Engineer: This site sets acidic side chains right beside greasy ones, so a binder has to cover hydrophobic surface without stranding charges. The target is tRNA (Cmo5U34)-methyltransferase from Sphingobacteriaceae, and the binder is a 91-residue miniprotein.

Target: MENVEEFYDQLSSSYTDLIKKCVPRYDELLSNMFLYLQPDFKPLRILDLGCGTGNLTQRILEHFPDAKIDVLDLSEDILHECMNRFDNKSNINYLQADFKSMNLPGGTYDLVMSSIAIHHVEDPFKFKLYTDVFQSLKMDGLFIFADQTRGITDEIYFKNIECWKAEALKLGSTEENWKMWMAHQDAHDFHSPVGWHLENLQKAGFNEVDLLSKYLMWGVFWAKKI

Starting binder: DDDDDEYDENGIRYLTEEDQERHENSPFGRLFRLLRAALKGDKEARQEFADALEDLAEEDGDDDDDRDRYALWFLFQFALFLDFFSGDEDR

Structure prediction before any mutation:
């Protein structure tokens, strides 16, 4: 007879292993989102934007076990798989919402985080989202996100793509896997340059805006409301 | 059918345990169950998952419903990395 907890742990690990084969240095990307937090920063209300199956959510729980966490995603089905992953945790709320049409409640969060989710919407909606996040944060609140960026020139873009492909193949992806991934990205994803993100975070009202790290096209951004 | 999936004034819907039963009976809930069985070595579940996912991907081409697209793409990428679609030869 199989232990139910062990079964869900195995399934959760398989989802995490999949993303690691697609995003080079995925663990480092997520770790860098926490690296610059001050030791005395103790957020009590946290939002995970575009939480997926909860990889970032898990890191948030480990760093801030006393916090109340709202996890938000467009897909009801993905959120239910996230609920299965964190079964019986009373400090997590599951929110279904569309970045393009939602309004976050004002002055609510100490910390808002997002990983590999913001590129799913076009630039005007990214800016709306940044404005929503700014208003939803308490004073001294932080917005920290990791996402794919576009190179400022075609040469930089193509070089990043070639390096990404080489790493994905090394990690076990096939040419067919790669073609499918690129077809999806080309049809549905909206990558913005680093400079665009920095400028539009400032326009949204954030006072401290920085790029904390970047590997190929994946960057970690920092924005503080003062 | 009662319509209690209402979004609040902020466009946010809070999910409940009652929503989980609806998910488990949905097409995507079935796909996740098949995926879990396939990970345990159930070859029939593996093939059924790959077939069902491929059918959904073919019908969803021009749909702007972002909710289904994200869930479908996640499952499709997972199947590709586990080589579910190569069913017979070295693919």
């Amino acid at each position: 007879m199989e232990n139910v907890e062990e079964f869900y742990d195995q399934l959760s690990s398989s989802y995490t292993d999949l993303i690691k084969k697609c995003v080079p240095r995925y663990d480092e990307l997520l770790s860098n989102m926490f690296l610059y937090l001050q030791p005395d920063f103790k957020p009590l209300r946290i939002l995970d934007l575009g939480c997926g199956t909860g990889n970032l959510t898990q890191r948030i729980l480990e760093h801030f076990p006393d916090a109340k966490i709202d996890v938000l995603d467009l897909s009801e089905d993905i959120l239910h798989e996230c609920m299965n992953r964190f079964d019986n945790k009373s400090n997590i709320n599951y929110l279904q919402a569309d970045f393009k049409s939602m309004n976050l409640p004002g002055g609510t969060y100490d910390l808002v985080m997002s990983s590999i989710a913001i590129h799913h919407v076009e630039d005007p909606f990214k800016f709306k989202l940044y404005t929503d996040v700014f208003q939803s944060l308490k004073m001294d609140g932080l917005f920290i996100f990791a996402d794919q960026t576009r190179g400022i020139t075609d040469e930089i873009y193509f070089k990043n793509i070639e390096c990404w492909k080489a790493e994905a193949l090394k990690l076990g992806s096939t040419e067919e896997n790669w073609k499918m991934w690129m077809a999806h990205q080309d049809a549905h994803d909206f990558h913005s340059p680093v400079g665009w993100h920095l400028e539009n975070l400032q326009k949204a009202g954030f006072n401290e805006v920085d790029l904390l790290s970047k590997y190929l096209m994946w960057g970690v951004f920092w924005a503080k409301k003062i | 059918d009662d319509d209690d999936d209402e979004y609040d004034e902020n466009g946010i819907r809070y999910l409940t345990e009652e929503d989980q039963e609806r998910h488990e009976n949905s097409p995507f809930g079935r796909l996740f169950r098949l995926l879990r069985a396939a990970l345990k070595g159930d070859k029939e579940a593996r093939q059924e998952f790959a077939d069902a996912l491929e059918d959904l991907a073919e019908e969803d081409g021009d749909d702007d419903d972002d909710r289904d697209r994200y869930a479908l793409w996640f499952l499709f990428q997972f199947a590709l990395f586990l080589d579910f679609f190569s069913g017979d030869e070295d693919r």

Analyst: All structures and outcomes here are computed, with no measured affinity behind them. Each step makes swaps in the binder and is compared with the best design so far.

Engineer: What does L15->N + S26->A do?

Analyst: Predicted affinity is much lower. Binder L15, in a loop, nestles against target L79, H80, M83 and Q96. Asparagine keeps the backbone bond to target Y94 and adds a hydrogen bond to H80, but gives up that hydrophobic cover, the likely cost. Binder S26 only grazed the target. The starting design stays.

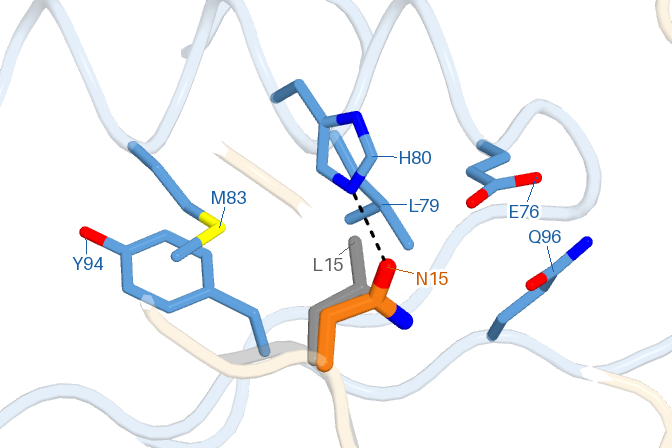
L15->N near target L79, H80 and M83, with the old side chain gray, the new one orange and target residues blue. Throughout, dashed lines are the polar contacts of just the one model drawn; the description keeps to bonds found in a majority of the models.

Engineer: And D19->S + Q20->R, in the first helix?

Analyst: Predicted binding is improved, and both swaps carry forward. Serine removes a negative charge near target E76 and hydrogen-bonds to H80. Arginine retains glutamine's contacts with target M83 and N84 while adding a salt bridge to D87. Both plausibly suit this acidic stretch, though their shares can't be separated.

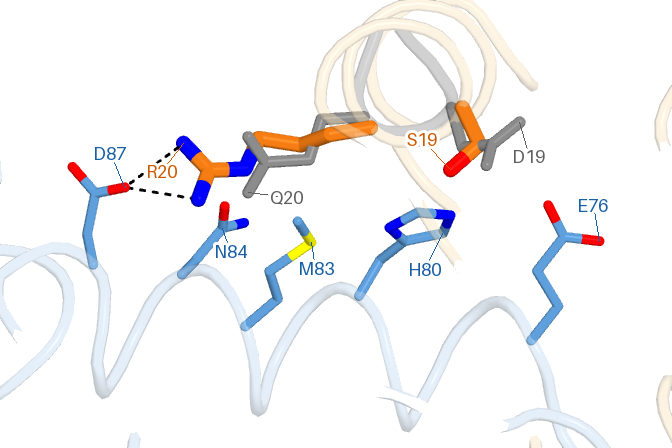
D19->S + Q20->R beside target E76, H80, N84 and D87.

Engineer: How about I12->Q + D66->Q?

Analyst: Predicted binding is unchanged, so neither is kept. Binder Q12, on the second strand, still touches target L95 and gains a hydrogen bond to Q96's backbone, while neighboring bonds disappear. Binder Q66 trades a salt bridge with target K100 for contact with L74. Gains and losses may cancel.

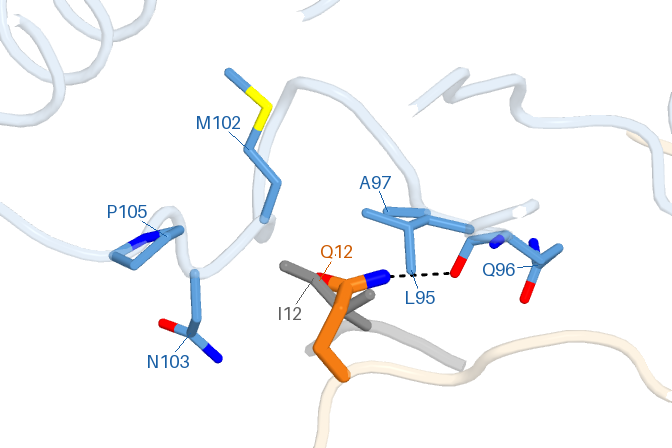
I12->Q near target L95 and Q96.

Engineer: What follows from D66->N + Y70->F, in the fourth helix?

Analyst: It is inferior by the score. The bridge to target K100 and the tyrosine's contact with target S75 vanish, and the binder sits differently. That bridge just went without net cost, so the missing hydroxyl or the repositioning may matter more.

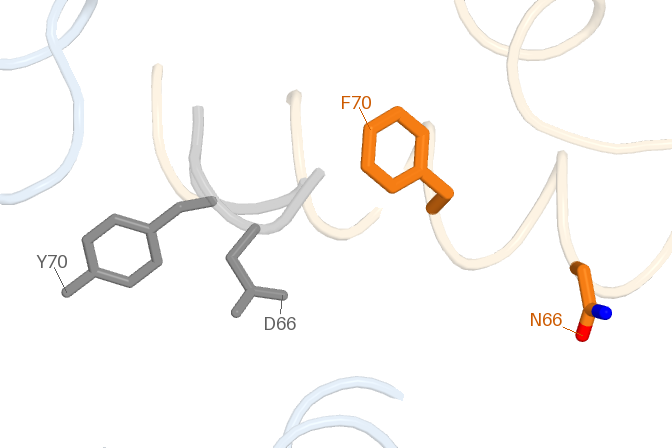
D66->N + Y70->F with the old binder overlaid on the new pose and no target residue near enough to draw.

Engineer: And F28->R + F32->K, in the second helix?

Analyst: The pair is computed to be unfavorable. The rings lay against target D77, I78 and E81. Their replacements form salt bridges with D77 and E81, but the binder moves, and its S19 and H23 each lose a hydrogen bond. Charge pairing apparently can't replace the rings' bulk.

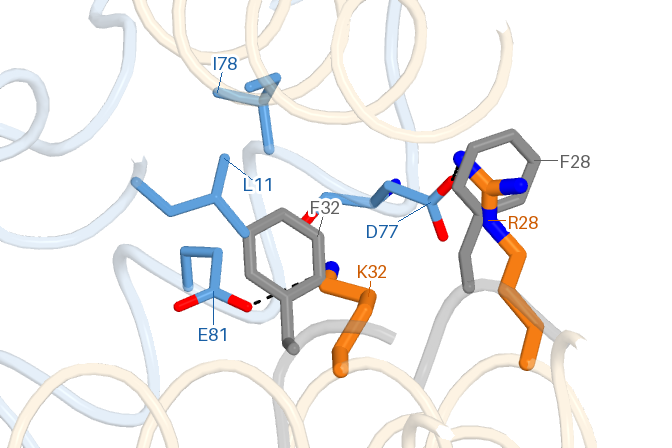
F28->R + F32->K facing target D77, I78 and E81.

Engineer: What about E17->S + L80->F?

Analyst: The score is about level, so neither is adopted. Serine removes an acid near target D87 without forming a contact. Phenylalanine touches target M180 as leucine did, but no longer E176.

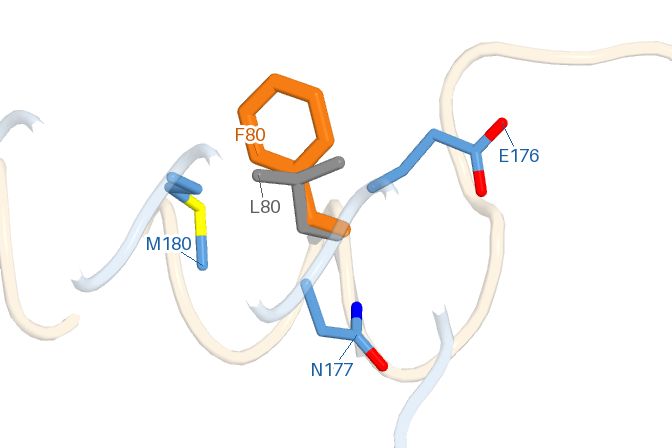
L80->F near target E176 and M180.

Engineer: How does L15->V + Y70->F fare?

Analyst: It is expected to be a weaker binder. The shorter valine meets target E76 but no longer reaches L79, and phenylalanine again gives up target S75. Either loss could be responsible.

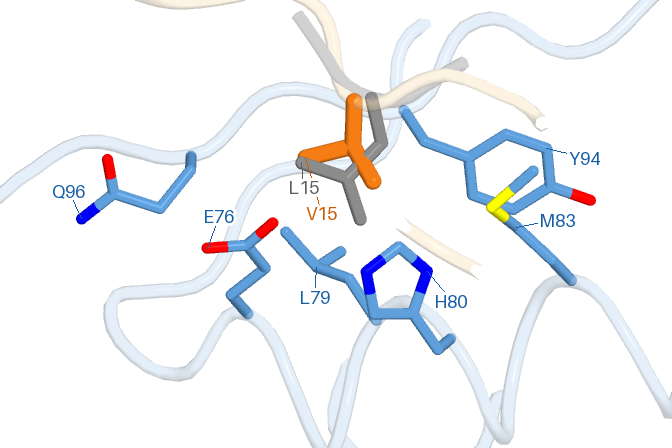
L15->V among target E76, L79, H80 and Y94.

Engineer: And L35->I + R69->Y?

Analyst: Predicted binding is reduced. Binder L35 rested on target L11, and binder R69 hydrogen-bonded to target H188. Neither replacement holds a contact, and the binder settles into another position, perhaps because both supports are gone.

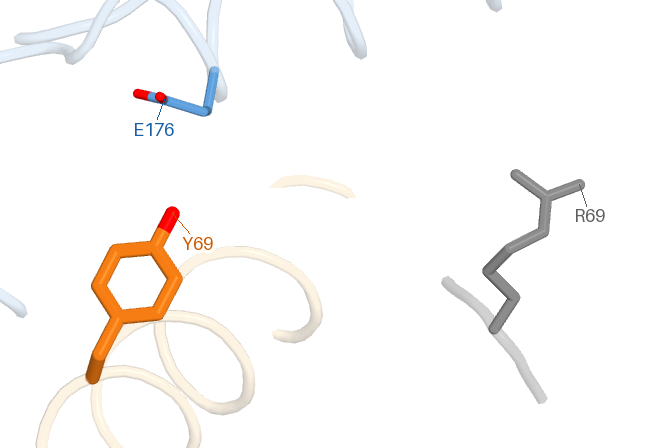
R69->Y near target E176, with the old binder overlaid on the new pose.

Engineer: What happens with L15->Y + L39->V?

Analyst: Predicted affinity is lower. Tyrosine touches more of the target and hydrogen-bonds to its H80, but binder S19 loses its own bonds there. Valine, in the second helix, lets go of target L11 and S14. Either crowding or lost reach could explain it.

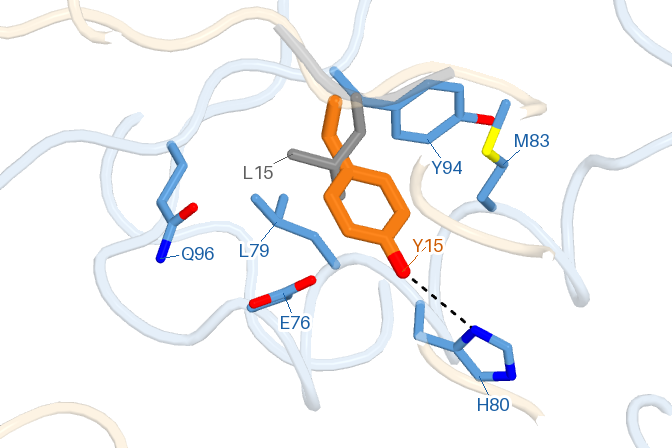
L15->Y beside target L79, H80 and M83.

Engineer: And R20->K + F74->W?

Analyst: That design is inferior by the score. Lysine turns to target H80, abandoning M83, N84 and D87, so positive charge alone seems unable to stand in for arginine's longer, forked end. Tryptophan keeps target T53 and I78 but loses Y15.

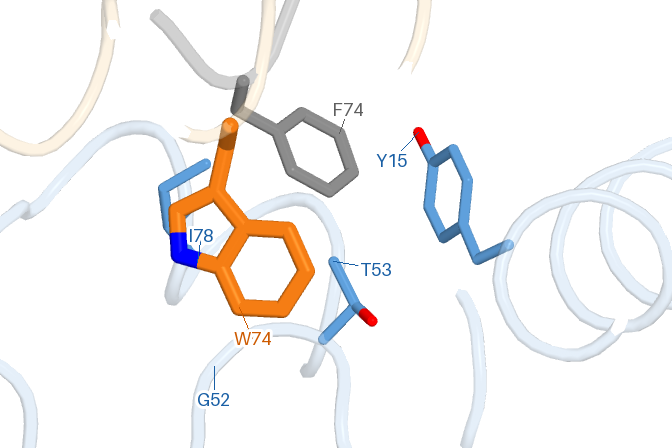
F74->W near target Y15, T53 and I78.

Engineer: What does D66->P + Y70->R give?

Analyst: A design expected to be a stronger binder, which becomes the best design so far. Arginine keeps the contact with target S75, reaches I78 and forms a salt bridge with D73. Proline exchanges the bridge to target K100 for contact with L74. The new charge pair is a plausible cause, though it isn't isolated.

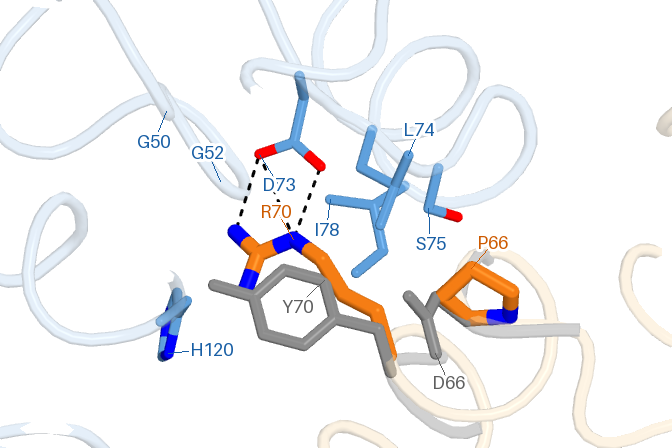
D66->P + Y70->R near target D73, L74, S75 and I78.

Engineer: How about Y14->I + H23->Y + F78->M + F81->Y?

Analyst: It is superior by the score, and all four carry forward. Binder I14 still touches target L95. Binder Y23 lies across target D77, H80 and E81, keeping the hydrogen bond to E81 but not to D77. Binder M78 retains target S14 and Y15 while releasing L11 and L18. Binder Y81 leaves target K21, N177 and W181, stays on L18 and hydrogen-bonds to D17. Hydroxyl-bearing rings may suit these acidic edges, but no single swap can be credited.

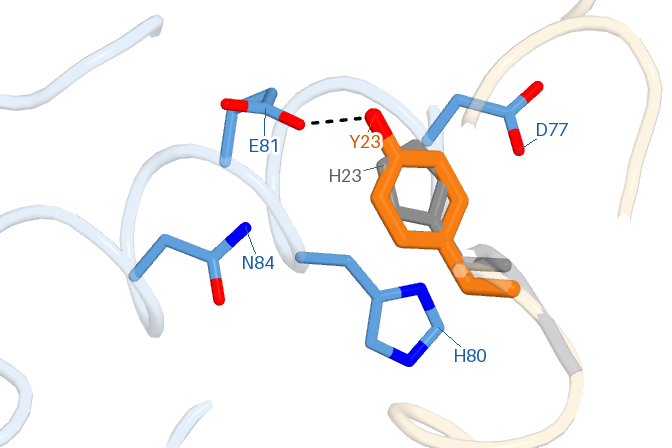
H23->Y beside target D77, H80 and E81.

Engineer: And R67->W + F74->W + L80->E + F84->Y?

Analyst: Predicted binding is sharply reduced. Binder W67 adds target S75, but W74 keeps only Y15, losing L11, T53 and I78. Binder E80 leaves target M180 and puts an acid near E176, and binder Y84 detaches from target T174 and E176. The widespread loss of hydrophobic contact is the probable cause.

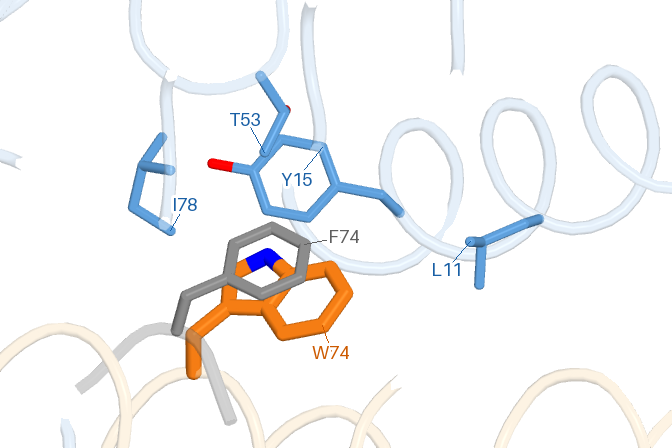
F74->W among target L11, Y15, T53 and I78.

Engineer: What about K40->R + R67->S?

Analyst: Predicted affinity is essentially the same, so neither is retained. Arginine reaches target F7, where lysine only brushed Q10. Serine replaces side-chain contact with target L74 with hydrogen bonds to the backbone around it, apparently an even trade.

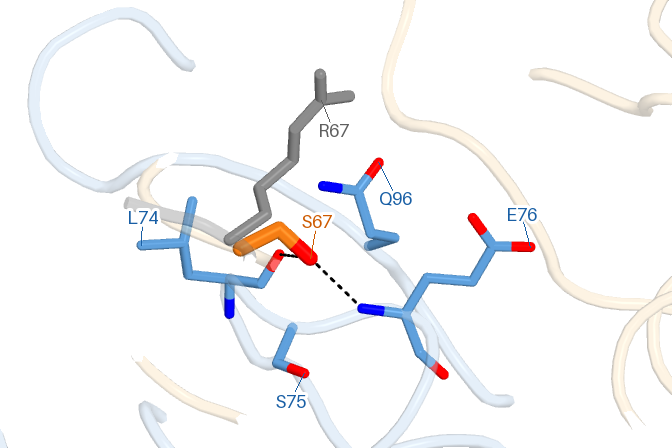
R67->S near target L74, S75 and E76.

Engineer: And T16->P + L39->Q + R70->L + Q77->W?

Analyst: This is computed to be highly unfavorable. Binder L70 forfeits the salt bridge to target D73, and binder Q39 withdraws from target L11 and S14. Binder W77 gains contacts, including target L18 and C22, but loses the hydrogen bond to W181. Binder position 16 stays peripheral. The losses probably outweigh the added bulk.

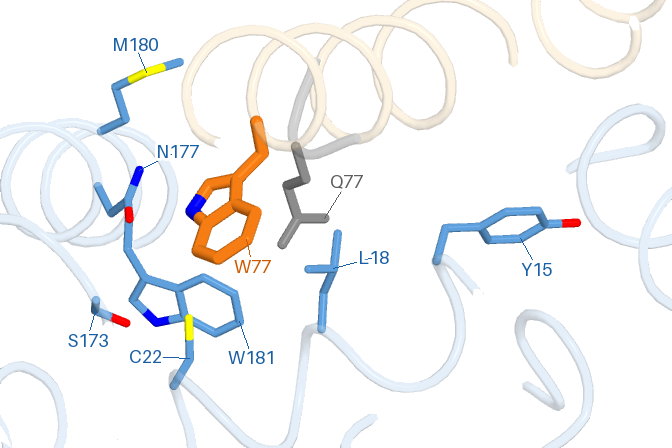
Q77->W near target L18, C22 and W181.

Engineer: How does L39->S + K40->R compare?

Analyst: Predicted affinity is lower. Serine loses target L11 and S14, while arginine touches F7 and Q10. Since K40->R appeared in a neutral pair, losing the leucine is the likelier cause.

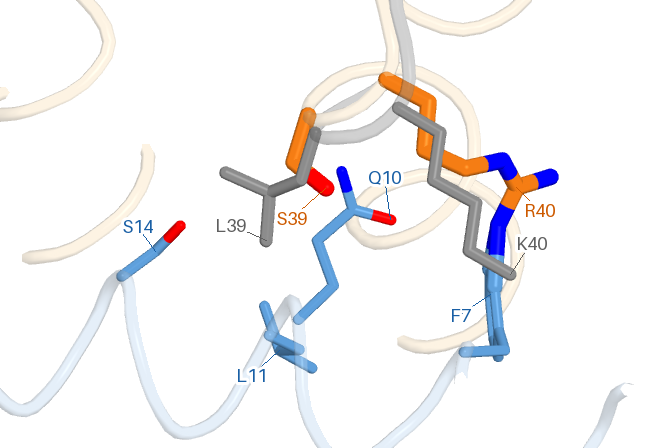
L39->S + K40->R near target F7, Q10, L11 and S14.

Engineer: And K40->R + A71->S?

Analyst: Predicted binding is unchanged, and neither is kept. Arginine again meets target F7. Serine trades alanine's contact with target I78 for hydrogen bonds to S75 and D77, which may only repay the cost of shedding water.

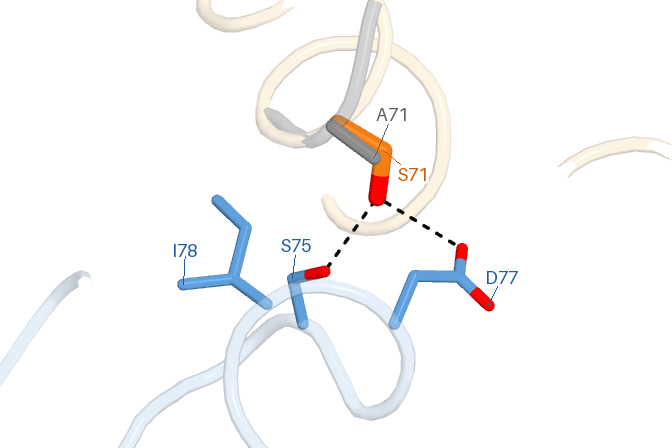
A71->S near target S75, D77 and I78.

Engineer: Which design is best overall?

Analyst: The one with Y14->I + D19->S + Q20->R + H23->Y + D66->P + Y70->R + F78->M + F81->Y. It is far superior to the start by the score, and its interface is modelled with confidence.

Final binder: DDDDDEYDENGIRILTEESRERYENSPFGRLFRLLRAALKGDKEARQEFADALEDLAEEDGDDDDPRDRRALWFLFQMALYLDFFSGDEDR

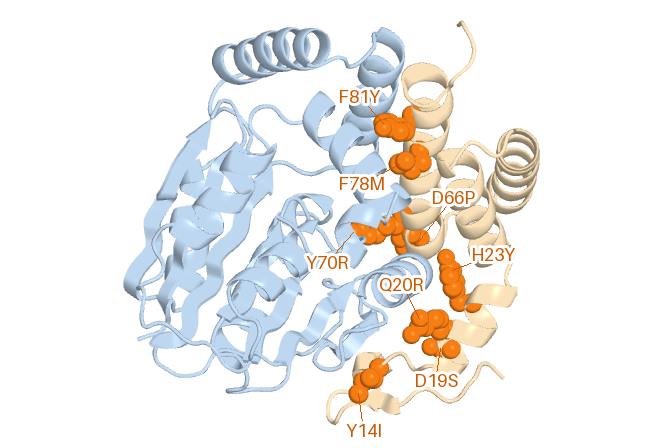
The final complex, target pale blue and binder pale orange, with side chains that differ from the start as orange spheres.

Engineer: So what does this target want?

Analyst: The predictions favor a hydrophobic center edged by well-placed polar groups. Binder L15 covers target L79 and M83 beside a backbone pairing with target Y94 and Q96. Binder F32, L35 and L39 cover target L11, binder F74 fits between target Y15, T53 and I78, and binder W73 and L80 cover target M180. Around these, they favor arginines at binder 20 and 70 for target D87 and D73, a small neutral residue at binder 19, and tyrosines at binder 23 and 81 for target E81 and D17.

They disfavor shrinking those leucines or making them polar, enlarging binder L15 or F74, replacing binder F28 and F32 with charges, and placing acids near target acids. Because the swaps came in groups, these preferences remain inferences.